Biochemist: The target is a TRASH domain-containing protein: MVENGMTVNVKFKEPRVIGECAGCGGEIVEGETIVEFPDGLMIHYDRYCAMAFCLESGERKTVWK
The starting antibody Fv is: VH: QVQLQESGPGLVKPSETLSLTCSVSGGSVRSYSWTWIRQPPGKGLEWVGYIYRSGRAYYNPSLKSRITISVAPSKNHFSLELTSMTAADTAVYYCARGESPGSPPFEYWGQGTLVTVSS VL: DIVMTQSPVSLPVTPGEPASISCNSSQSLLRGKRSYNLDWYLQKPGQSPKLMIYLVFIRSFGVPDRFSGSGSGTDFTLKISRVEAEDVGVYYCMQNLKNSYTFGPGTRVDIK

Folding the sequences together gives this model.
Amino acid sequence: MVENGMTVNVKFKEPRVIGECAGCGGEIVEGETIVEFPDGLMIHYDRYCAMAFCLESGERKTVWK
Amino acid sequence: QVQLQESGPGLVKPSETLSLTCSVSGGSVRSYSWTWIRQPPGKGLEWVGYIYRSGRAYYNPSLKSRITISVAPSKNHFSLELTSMTAADTAVYYCARGESPGSPPFEYWGQGTLVTVSS
Amino acid sequence: DIVMTQSPVSLPVTPGEPASISCNSSQSLLRGKRSYNLDWYLQKPGQSPKLMIYLVFIRSFGVPDRFSGSGSGTDFTLKISRVEAEDVGVYYCMQNLKNSYTFGPGTRVDIK
């Protein structure tokens, strides 16, 4: 198969970086599912990122009566 | 169920290149991050490097010039190449999944494969 | 680079007694304002490492509540409230603050 144009080899294209996860600190790339908060912070839709975000945003305590 | 399994040669000659593959089942290599960790016999764990979905790889600085980690999405594998092998590189090599898309922890590990560098 | 140390190197234990393992880093593992990037792994004899605790405090799925983590800054502790025979092995802490991860040298826990 020969064309006037070049044969384009399909490669794994790096997804565009959209931002940074406020939970794990890692990249958020195009196509990922996220949770976005009213202030614009984003986290990956992932239990580890959610827990990390909660610990960063809140204070871990033991509650006594 | 995510499962990881290392494969590759058990014996490598000095100065040659090690090539290992980690087969992933029950999930996609296009998600998460994918990690190599090694353990010399009788010694502790050493992180080798990882590759993220973006294609960006991060390597242990002490090994950086000798490492290549890559992903083969069509086969659902990721791999390690380590050049210029010496006796110091004899170890059990583990693959693992980084549970956070950008970092550990490592909840899923392969069973490990021993690589011996023999003269 | 961040250097990790652990103490003791070896910890003989009696079943039913508490145990405590220390992990220290050469610099703070603080990620932002509150959370620290420190995990704990157990490697039982002849097995792959198993995640026990992440983010200093959080037990991995299926890890018994007799295991707990604590610490901040550069000093972290794994505690076992009542040691069982199945808890023997080598415990490793790991820092994961940036894109370069470091395991501690390990603490071997054995039955006395």
């Amino acid at each position: 198969m020969v064309e006037n144009g070049m044969t384009v080899n399909v490669k794994f294209k790096e997804p565009r970086v959209i931002g940074e996860c406020a939970g794990c600190g890692g990249e958020i790339v195009e196509g990922e599912t996220i949770v976005e908060f009213p202030d614009g912070l984003m986290i990956h839709y992932d239990r580890y990122c959610a827990m990390a975000f909660c610990l960063e945003s809140g204070e871990r305590k033991t509650v006594w009566k | 169920q995510v499962q990881l399994q290392e494969s590759g040669p058990g014996l490598v000659k000095p100065s040659e290149t090690l090539s290992l593959t980690c087969s992933v089942s029950g999930g996609s290599v296009r998600s998460y991050s994918w990690t190599w960790i090694r353990q010399p016999p009788g010694k502790g764990l050493e992180w080798v490097g990882y590759i993220y979905r973006s294609g960006r790889a991060y390597y242990n600085p002490s090994l950086k010039s000798r490492i290549t980690i890559s992903v083969a999405p069509s086969k659902n594998h990721f791999s390690l190449e380590l050049t210029s092998m010496t006796a110091a590189d004899t170890a059990v090599y583990y693959c693992a999944r980084g549970e956070s898309p950008g970092s550990p922890p490592f909840e899923y590990w392969g069973q490990g494969t021993l690589v011996t560098v023999s003269s | 680079d961040i250097v990790m140390t652990q103490s003791p190197v070896s910890l003989p234990v009696t079943p039913g007694e508490p145990a405590s393992i220390s992990c220290n880093s050469s610099q703070s593992l603080l990620r932002g304002k509150r959370s620290y990037n420190l995990d704990w792994y157990l490697q039982k004899p002849g097995q792959s490492p198993k995640l026990m605790i992440y983010l200093v405090f959080i037990r991995s799925f299926g890890v018994p509540d007799r295991f707990s983590g604590s610490g901040s800054g550069t000093d972290f502790t794994l505690k076992i409230s009542r040691v069982e025979a199945e808890d023997v092995g080598v415990y490793y802490c790991m820092q994961n603050l940036k894109n370069s991860y470091t395991f501690g040298p390990g603490t071997r826990v054995d039955i006395k």
Where do they meet?

Structural biologist: The heavy chain faces the target's Glu27, Glu32, His44 and Tyr48, and the light chain its helix around Leu55 and Glu56. Numbering is sequential along each chain; residues not marked heavy or light are the target's. All structures and effects are computed by structure prediction, not measured.

Biochemist: Take leucine in place of heavy Arg56, which grazes Glu14 and Glu27, and threonine in place of light Gly32, which grazes Glu56. Stronger or weaker than the start?

Structural biologist: Neither; predicted binding is equivalent. The leucine rests on Pro15 and the threonine hydrogen-bonds to Glu56, to no evident benefit. We keep the start.

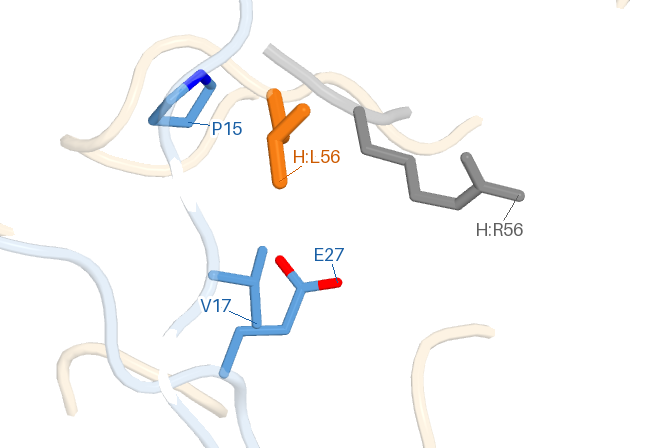
Leucine in place of heavy Arg56 near Pro15 and Glu27, with the old side chain gray, the new orange and target residues blue. Dashes in these pictures mark polar contacts in a single prediction; the text goes by what most predictions agree on, which may be fewer bonds.

Biochemist: Try aspartates in place of heavy Ser33 and light Ser60, neither in steady contact, and alanine in place of heavy Glu107, which bonds to Arg47 and Tyr48. Is binding preserved?

Structural biologist: Essentially, the model says. None of the three makes steady contact, but the pose shifts and heavy Glu99 takes over the Arg47 salt bridge, perhaps compensating. The start stays.

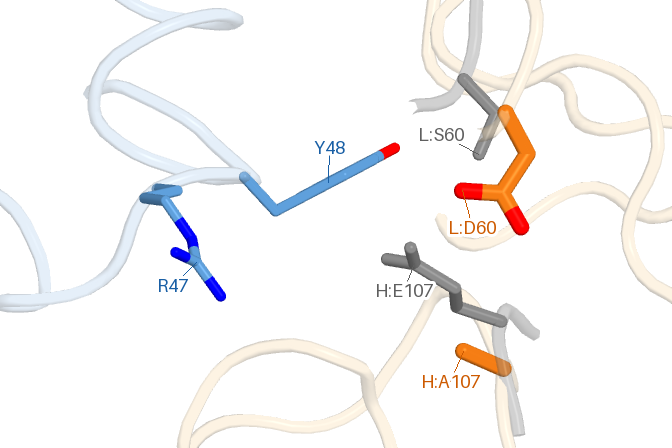
Alanine in place of heavy Glu107 and aspartate in place of light Ser60, with Arg47 and Tyr48.

Biochemist: How about isoleucine in place of heavy Pro101, histidine in place of light Tyr54 and leucine in place of light Phe57? The originals lie against His44, Tyr48 and Arg60, respectively.

Structural biologist: Poor; predicted binding deteriorates. No reliable pose emerges, so the cause is unclear.

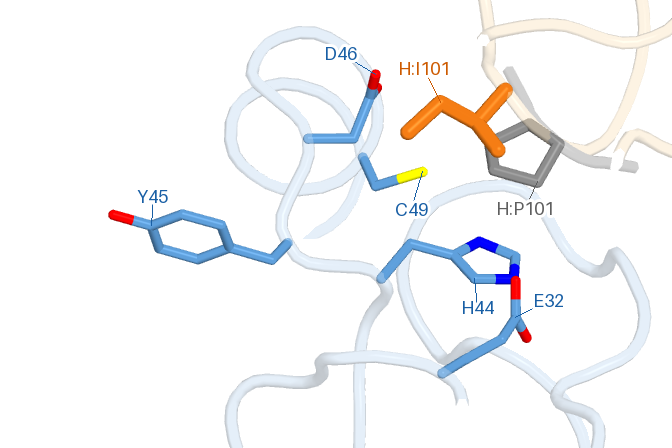
Isoleucine in place of heavy Pro101, near Glu32, His44 and Asp46.

Biochemist: Put leucines in place of heavy Gly102, which brushes Cys24 and Gly26, light Arg34, which touches Glu56 and Gly58, and light Ile58, against Leu55. Does that at least match the start?

Structural biologist: No, it's predicted to fall short, with a pose too uncertain to say why.

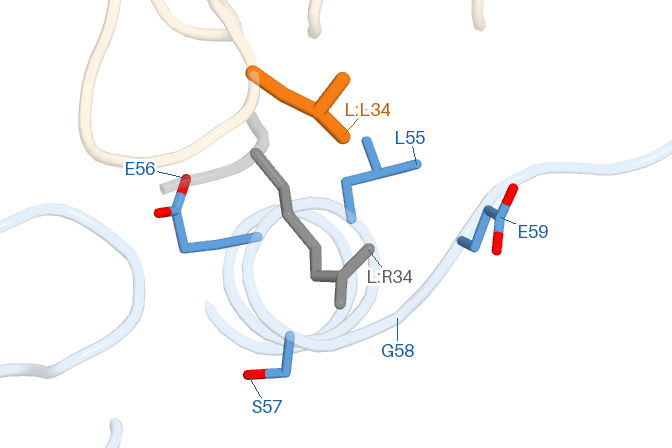
Leucine in place of light Arg34, near Glu56 and Gly58.

Biochemist: Next come serine in place of heavy Tyr52, hydrogen-bonded to Glu32 and Glu27's backbone; lysine in place of heavy Arg53, salt-bridged to Glu32; and arginine in place of light Asn37, without steady contact. Stronger or weaker?

Structural biologist: Stronger, by prediction. The serine bonds to Glu27, and the arginine to Gly23's backbone. The lysine keeps the salt bridge and adds Val29, His44 and Glu27's backbone. Slimmer side chains may let this loop settle against the acidic strand, though no edit is isolated. This becomes the best design so far.

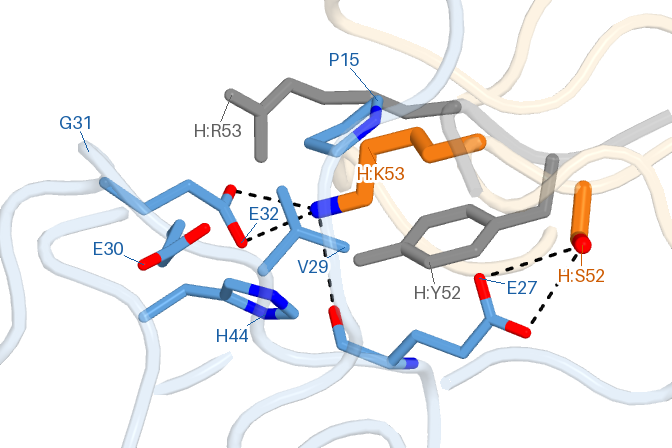
Lysine in place of heavy Arg53 and serine in place of heavy Tyr52, with Glu27, Val29, Glu32 and His44.

Biochemist: On that design, try leucine in place of heavy Pro101, against His44 and Asp46, and isoleucine in place of heavy Gly102, grazing Cys24, Gly26 and His44. Is binding preserved?

Structural biologist: No, predicted binding drops sharply, leaving no dependable pose. Greasy bulk may fit this polar patch badly.

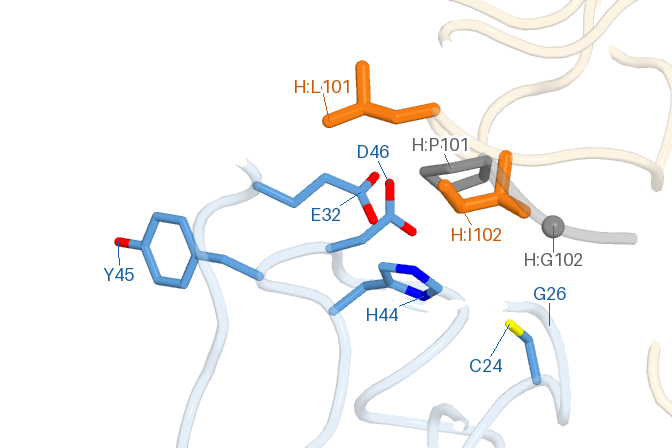
Leucine in place of heavy Pro101 and isoleucine in place of heavy Gly102, near His44 and Asp46.

Biochemist: How does tyrosine in place of heavy Lys53, with its Glu27, Val29, Glu32 and His44 contacts, look alongside arginine in place of light Lys33, whose backbone bonds to Glu56?

Structural biologist: Poor; modelled binding weakens. The arginine keeps that bond. The tyrosine reaches Val29 and Glu32 but loses the other bonds and the salt bridge, probably the greater cost.

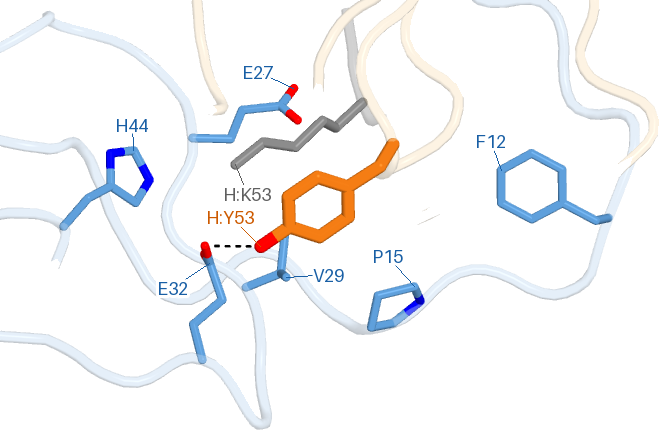
Tyrosine in place of heavy Lys53, near Glu27, Val29, Glu32 and His44.

Biochemist: Take threonines in place of heavy Pro101, on His44 and Asp46, and light Gly32, grazing Glu56. Does this variant equal the best design so far?

Structural biologist: It's predicted to surpass it, and both edits carry forward. Heavy Thr101 hydrogen-bonds to Glu32, and light Thr32's backbone to Glu56. The light edit appeared earlier without a gain, so the hydroxyl meeting Glu32 may matter more.

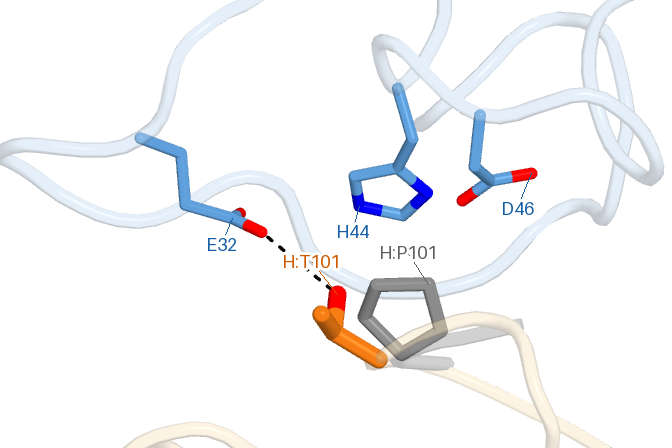
Threonine in place of heavy Pro101, with Glu32, His44 and Asp46.

Biochemist: Now asparagine in place of heavy Ser52, bonded to Glu27; histidine in place of heavy Arg56, grazing Glu27; and glycine in place of light Arg31, which salt-bridges Glu20 and touches Glu56. Stronger or weaker?

Structural biologist: Much weaker, in the model. The asparagine still bonds to Glu27 and the histidine makes no steady contact. Glycine forfeits the salt bridge, and neighbouring bonds to Glu56 go, suggesting an unsettled light loop.

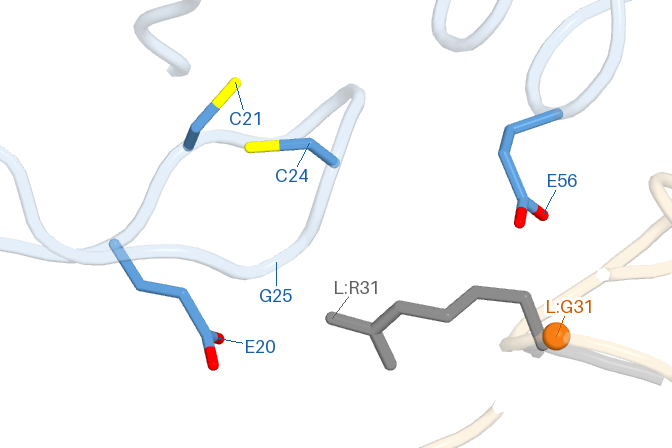
Glycine in place of light Arg31, near Glu20 and Glu56.

Biochemist: Is binding preserved with threonine in place of heavy Ser100, on Asp46 and Tyr48, aspartate in place of heavy Ser103, on Cys24, and serine in place of light Arg31, Glu20's partner?

Structural biologist: No, it's predicted to be greatly reduced. They bond to Asp46, Gly26's backbone and Glu56, respectively, but the pose shifts and the Glu20 salt bridge goes. Added negative charge may suit this acidic surface poorly.

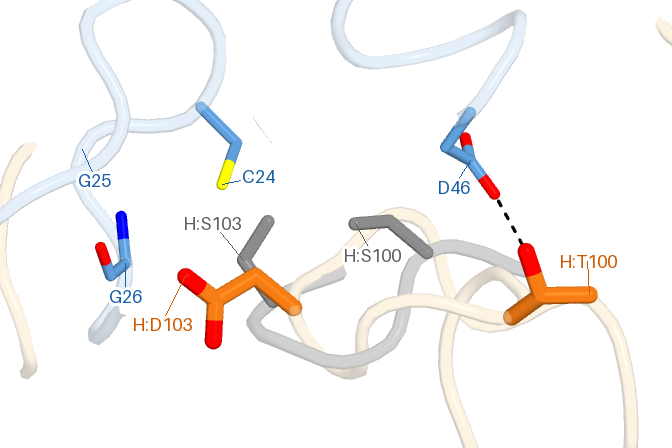
Threonine in place of heavy Ser100 and aspartate in place of heavy Ser103, near Gly26 and Asp46, with the old binder overlaid on the new pose.

Biochemist: How about tyrosine in place of heavy Lys53, Glu32's salt-bridge partner, with lysine in place of heavy Ser100, on Asp46 and Tyr48?

Structural biologist: Very poor for predicted binding. The tyrosine contacts only Glu32, while the new lysine lies against His44 without pairing with Asp46. Heavy Glu99 ends up near Asp46, which probably adds repulsion.

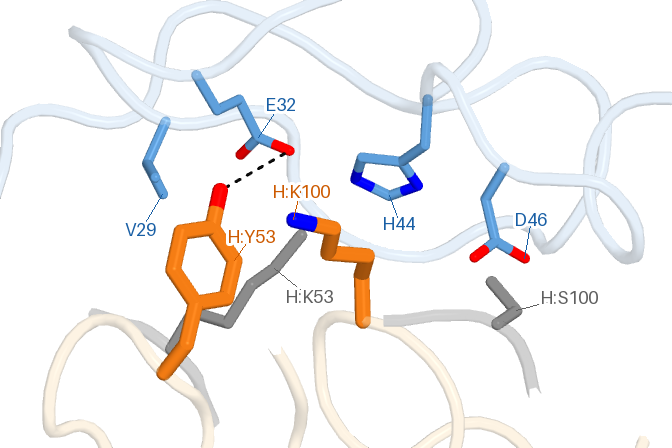
Tyrosine in place of heavy Lys53 and lysine in place of heavy Ser100, near Glu32, His44 and Asp46, with the old binder overlaid on the new pose.

Biochemist: Consider valine in place of heavy Thr101, bonded to Glu32; glutamine in place of light Arg31, paired with Glu20; and histidine in place of light Ser35, on Leu55 and Glu56. Does that keep pace?

Structural biologist: No, it's predicted to fall far short. The histidine adds Gly23 and Ala52 contacts, but valine lacks the hydroxyl for Glu32 and glutamine the charge for Glu20, plausibly outweighing them.

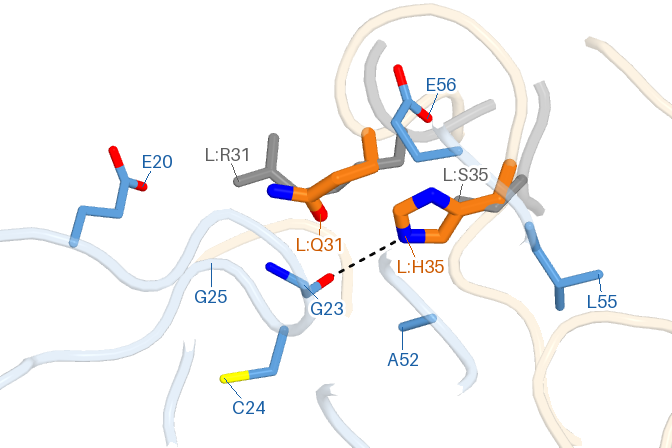
Histidine in place of light Ser35 and glutamine in place of light Arg31, near Glu20, Gly23 and Glu56.

Biochemist: Try glycine in place of heavy Ser100, on Asp46 and Tyr48; serine in place of heavy Gly102, grazing Gly26 and His44; and alanine in place of heavy Pro105, on Tyr48. Stronger or weaker?

Structural biologist: Stronger, by prediction, so all three stay. The glycine and serine make only glancing contacts, but heavy Ser103 and heavy Pro104 join the alanine against Tyr48. A more flexible loop may wrap that ring better.

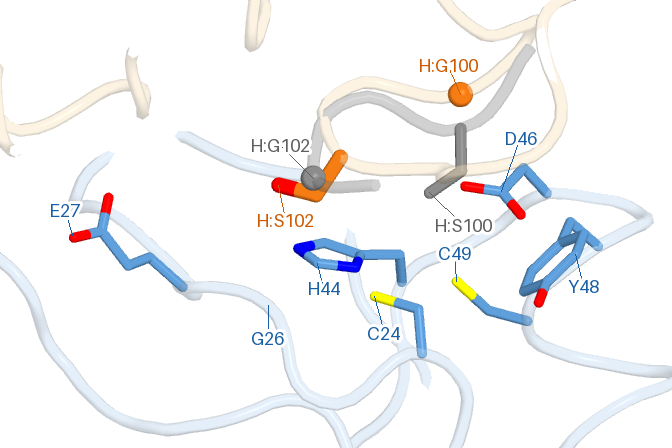
Glycine in place of heavy Ser100 and serine in place of heavy Gly102, near His44, Asp46 and Tyr48.

Biochemist: Is binding preserved with histidine in place of heavy Ser103 and phenylalanine in place of heavy Ala105, both on Tyr48?

Structural biologist: No, computed binding falls steeply. Both still touch Tyr48 and the histidine bonds to Asp46, but heavy Lys53 loses His44. The rings may push the loops out of position.

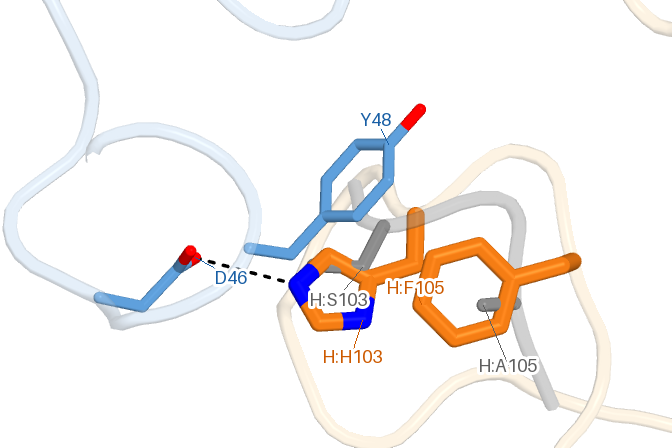
Histidine in place of heavy Ser103 and phenylalanine in place of heavy Ala105, with Asp46 and Tyr48.

Biochemist: How about arginine in place of heavy Ser52, bonded to Glu27, with tyrosine in place of heavy Ser103 and alanine in place of light Tyr54, both on Tyr48?

Structural biologist: Predicted binding deteriorates badly. Tyr48 stays in contact and the tyrosine adds Cys24, but the arginine only brushes Glu27, and heavy Lys53 loses bonds to Glu27 and His44. Crowding is plausible.

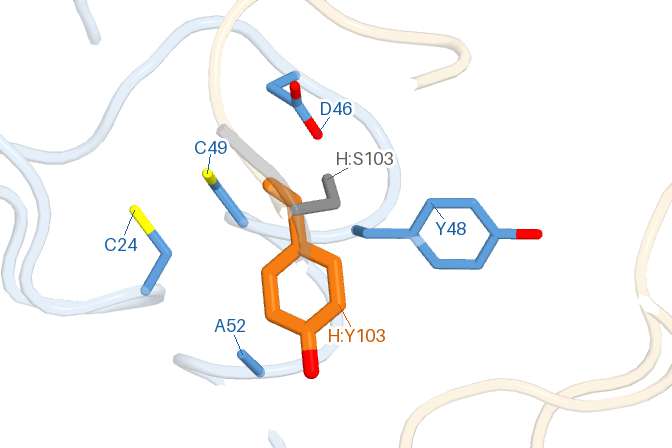
Tyrosine in place of heavy Ser103, near Cys24 and Tyr48.

Biochemist: Take lysine in place of heavy Arg30, bonded to Lys13's backbone; tryptophan in place of heavy Thr101, bonded to Glu32; and leucine in place of light Ser35, on Leu55 and Glu56. Does that match the best design so far?

Structural biologist: No, it's predicted to trail far behind. The tryptophan lies against Glu32 and His44, and the leucine adds Ala52, but each edit loses a hydrogen bond. Packing apparently can't replace them.

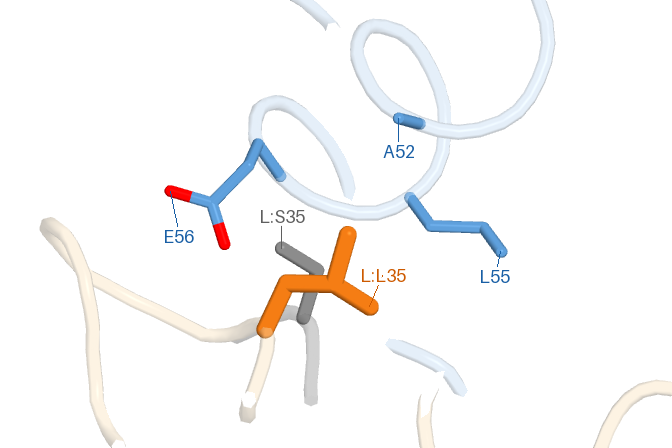
Leucine in place of light Ser35, with Ala52, Leu55 and Glu56.

Biochemist: Which design is best overall?

Structural biologist: The one that gains heavy Ser52, Lys53, Gly100, Thr101, Ser102 and Ala105, plus light Thr32 and Arg37. It has a confident modelled interface and is predicted to bind far better than the start: VH: QVQLQESGPGLVKPSETLSLTCSVSGGSVRSYSWTWIRQPPGKGLEWVGYISKSGRAYYNPSLKSRITISVAPSKNHFSLELTSMTAADTAVYYCARGEGTSSPAFEYWGQGTLVTVSS VL: DIVMTQSPVSLPVTPGEPASISCNSSQSLLRTKRSYRLDWYLQKPGQSPKLMIYLVFIRSFGVPDRFSGSGSGTDFTLKISRVEAEDVGVYYCMQNLKNSYTFGPGTRVDIK

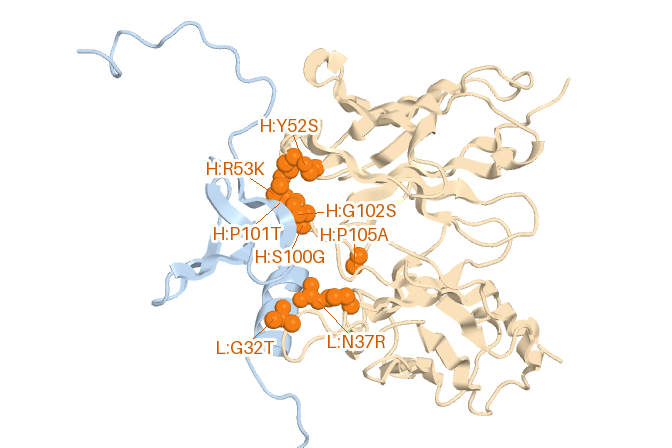
The final complex, with the target pale blue, the binder pale orange and changed side chains as orange spheres.

Biochemist: So what does this target want?

Structural biologist: The predictions favor hydrogen-bond donors and well-placed positive charge around Glu27 and Glu32: serine at heavy 52, lysine at heavy 53 and threonine at heavy 101. They favor small residues at heavy 100, 102, 103 and 105, letting that loop lie against Tyr48. Light 32 to 35 hold Glu56, largely through their backbone, with a small serine at 35; light Arg37 reaches Gly23, and light Leu55 covers the helix's hydrophobic face.

Avoid large or greasy residues at heavy 100 to 103, and tyrosine at heavy 53. Every variant replacing light Arg31 also fares much worse in prediction, although its salt bridge is absent from the final model. Since edits come in groups, each single-position preference remains an inference.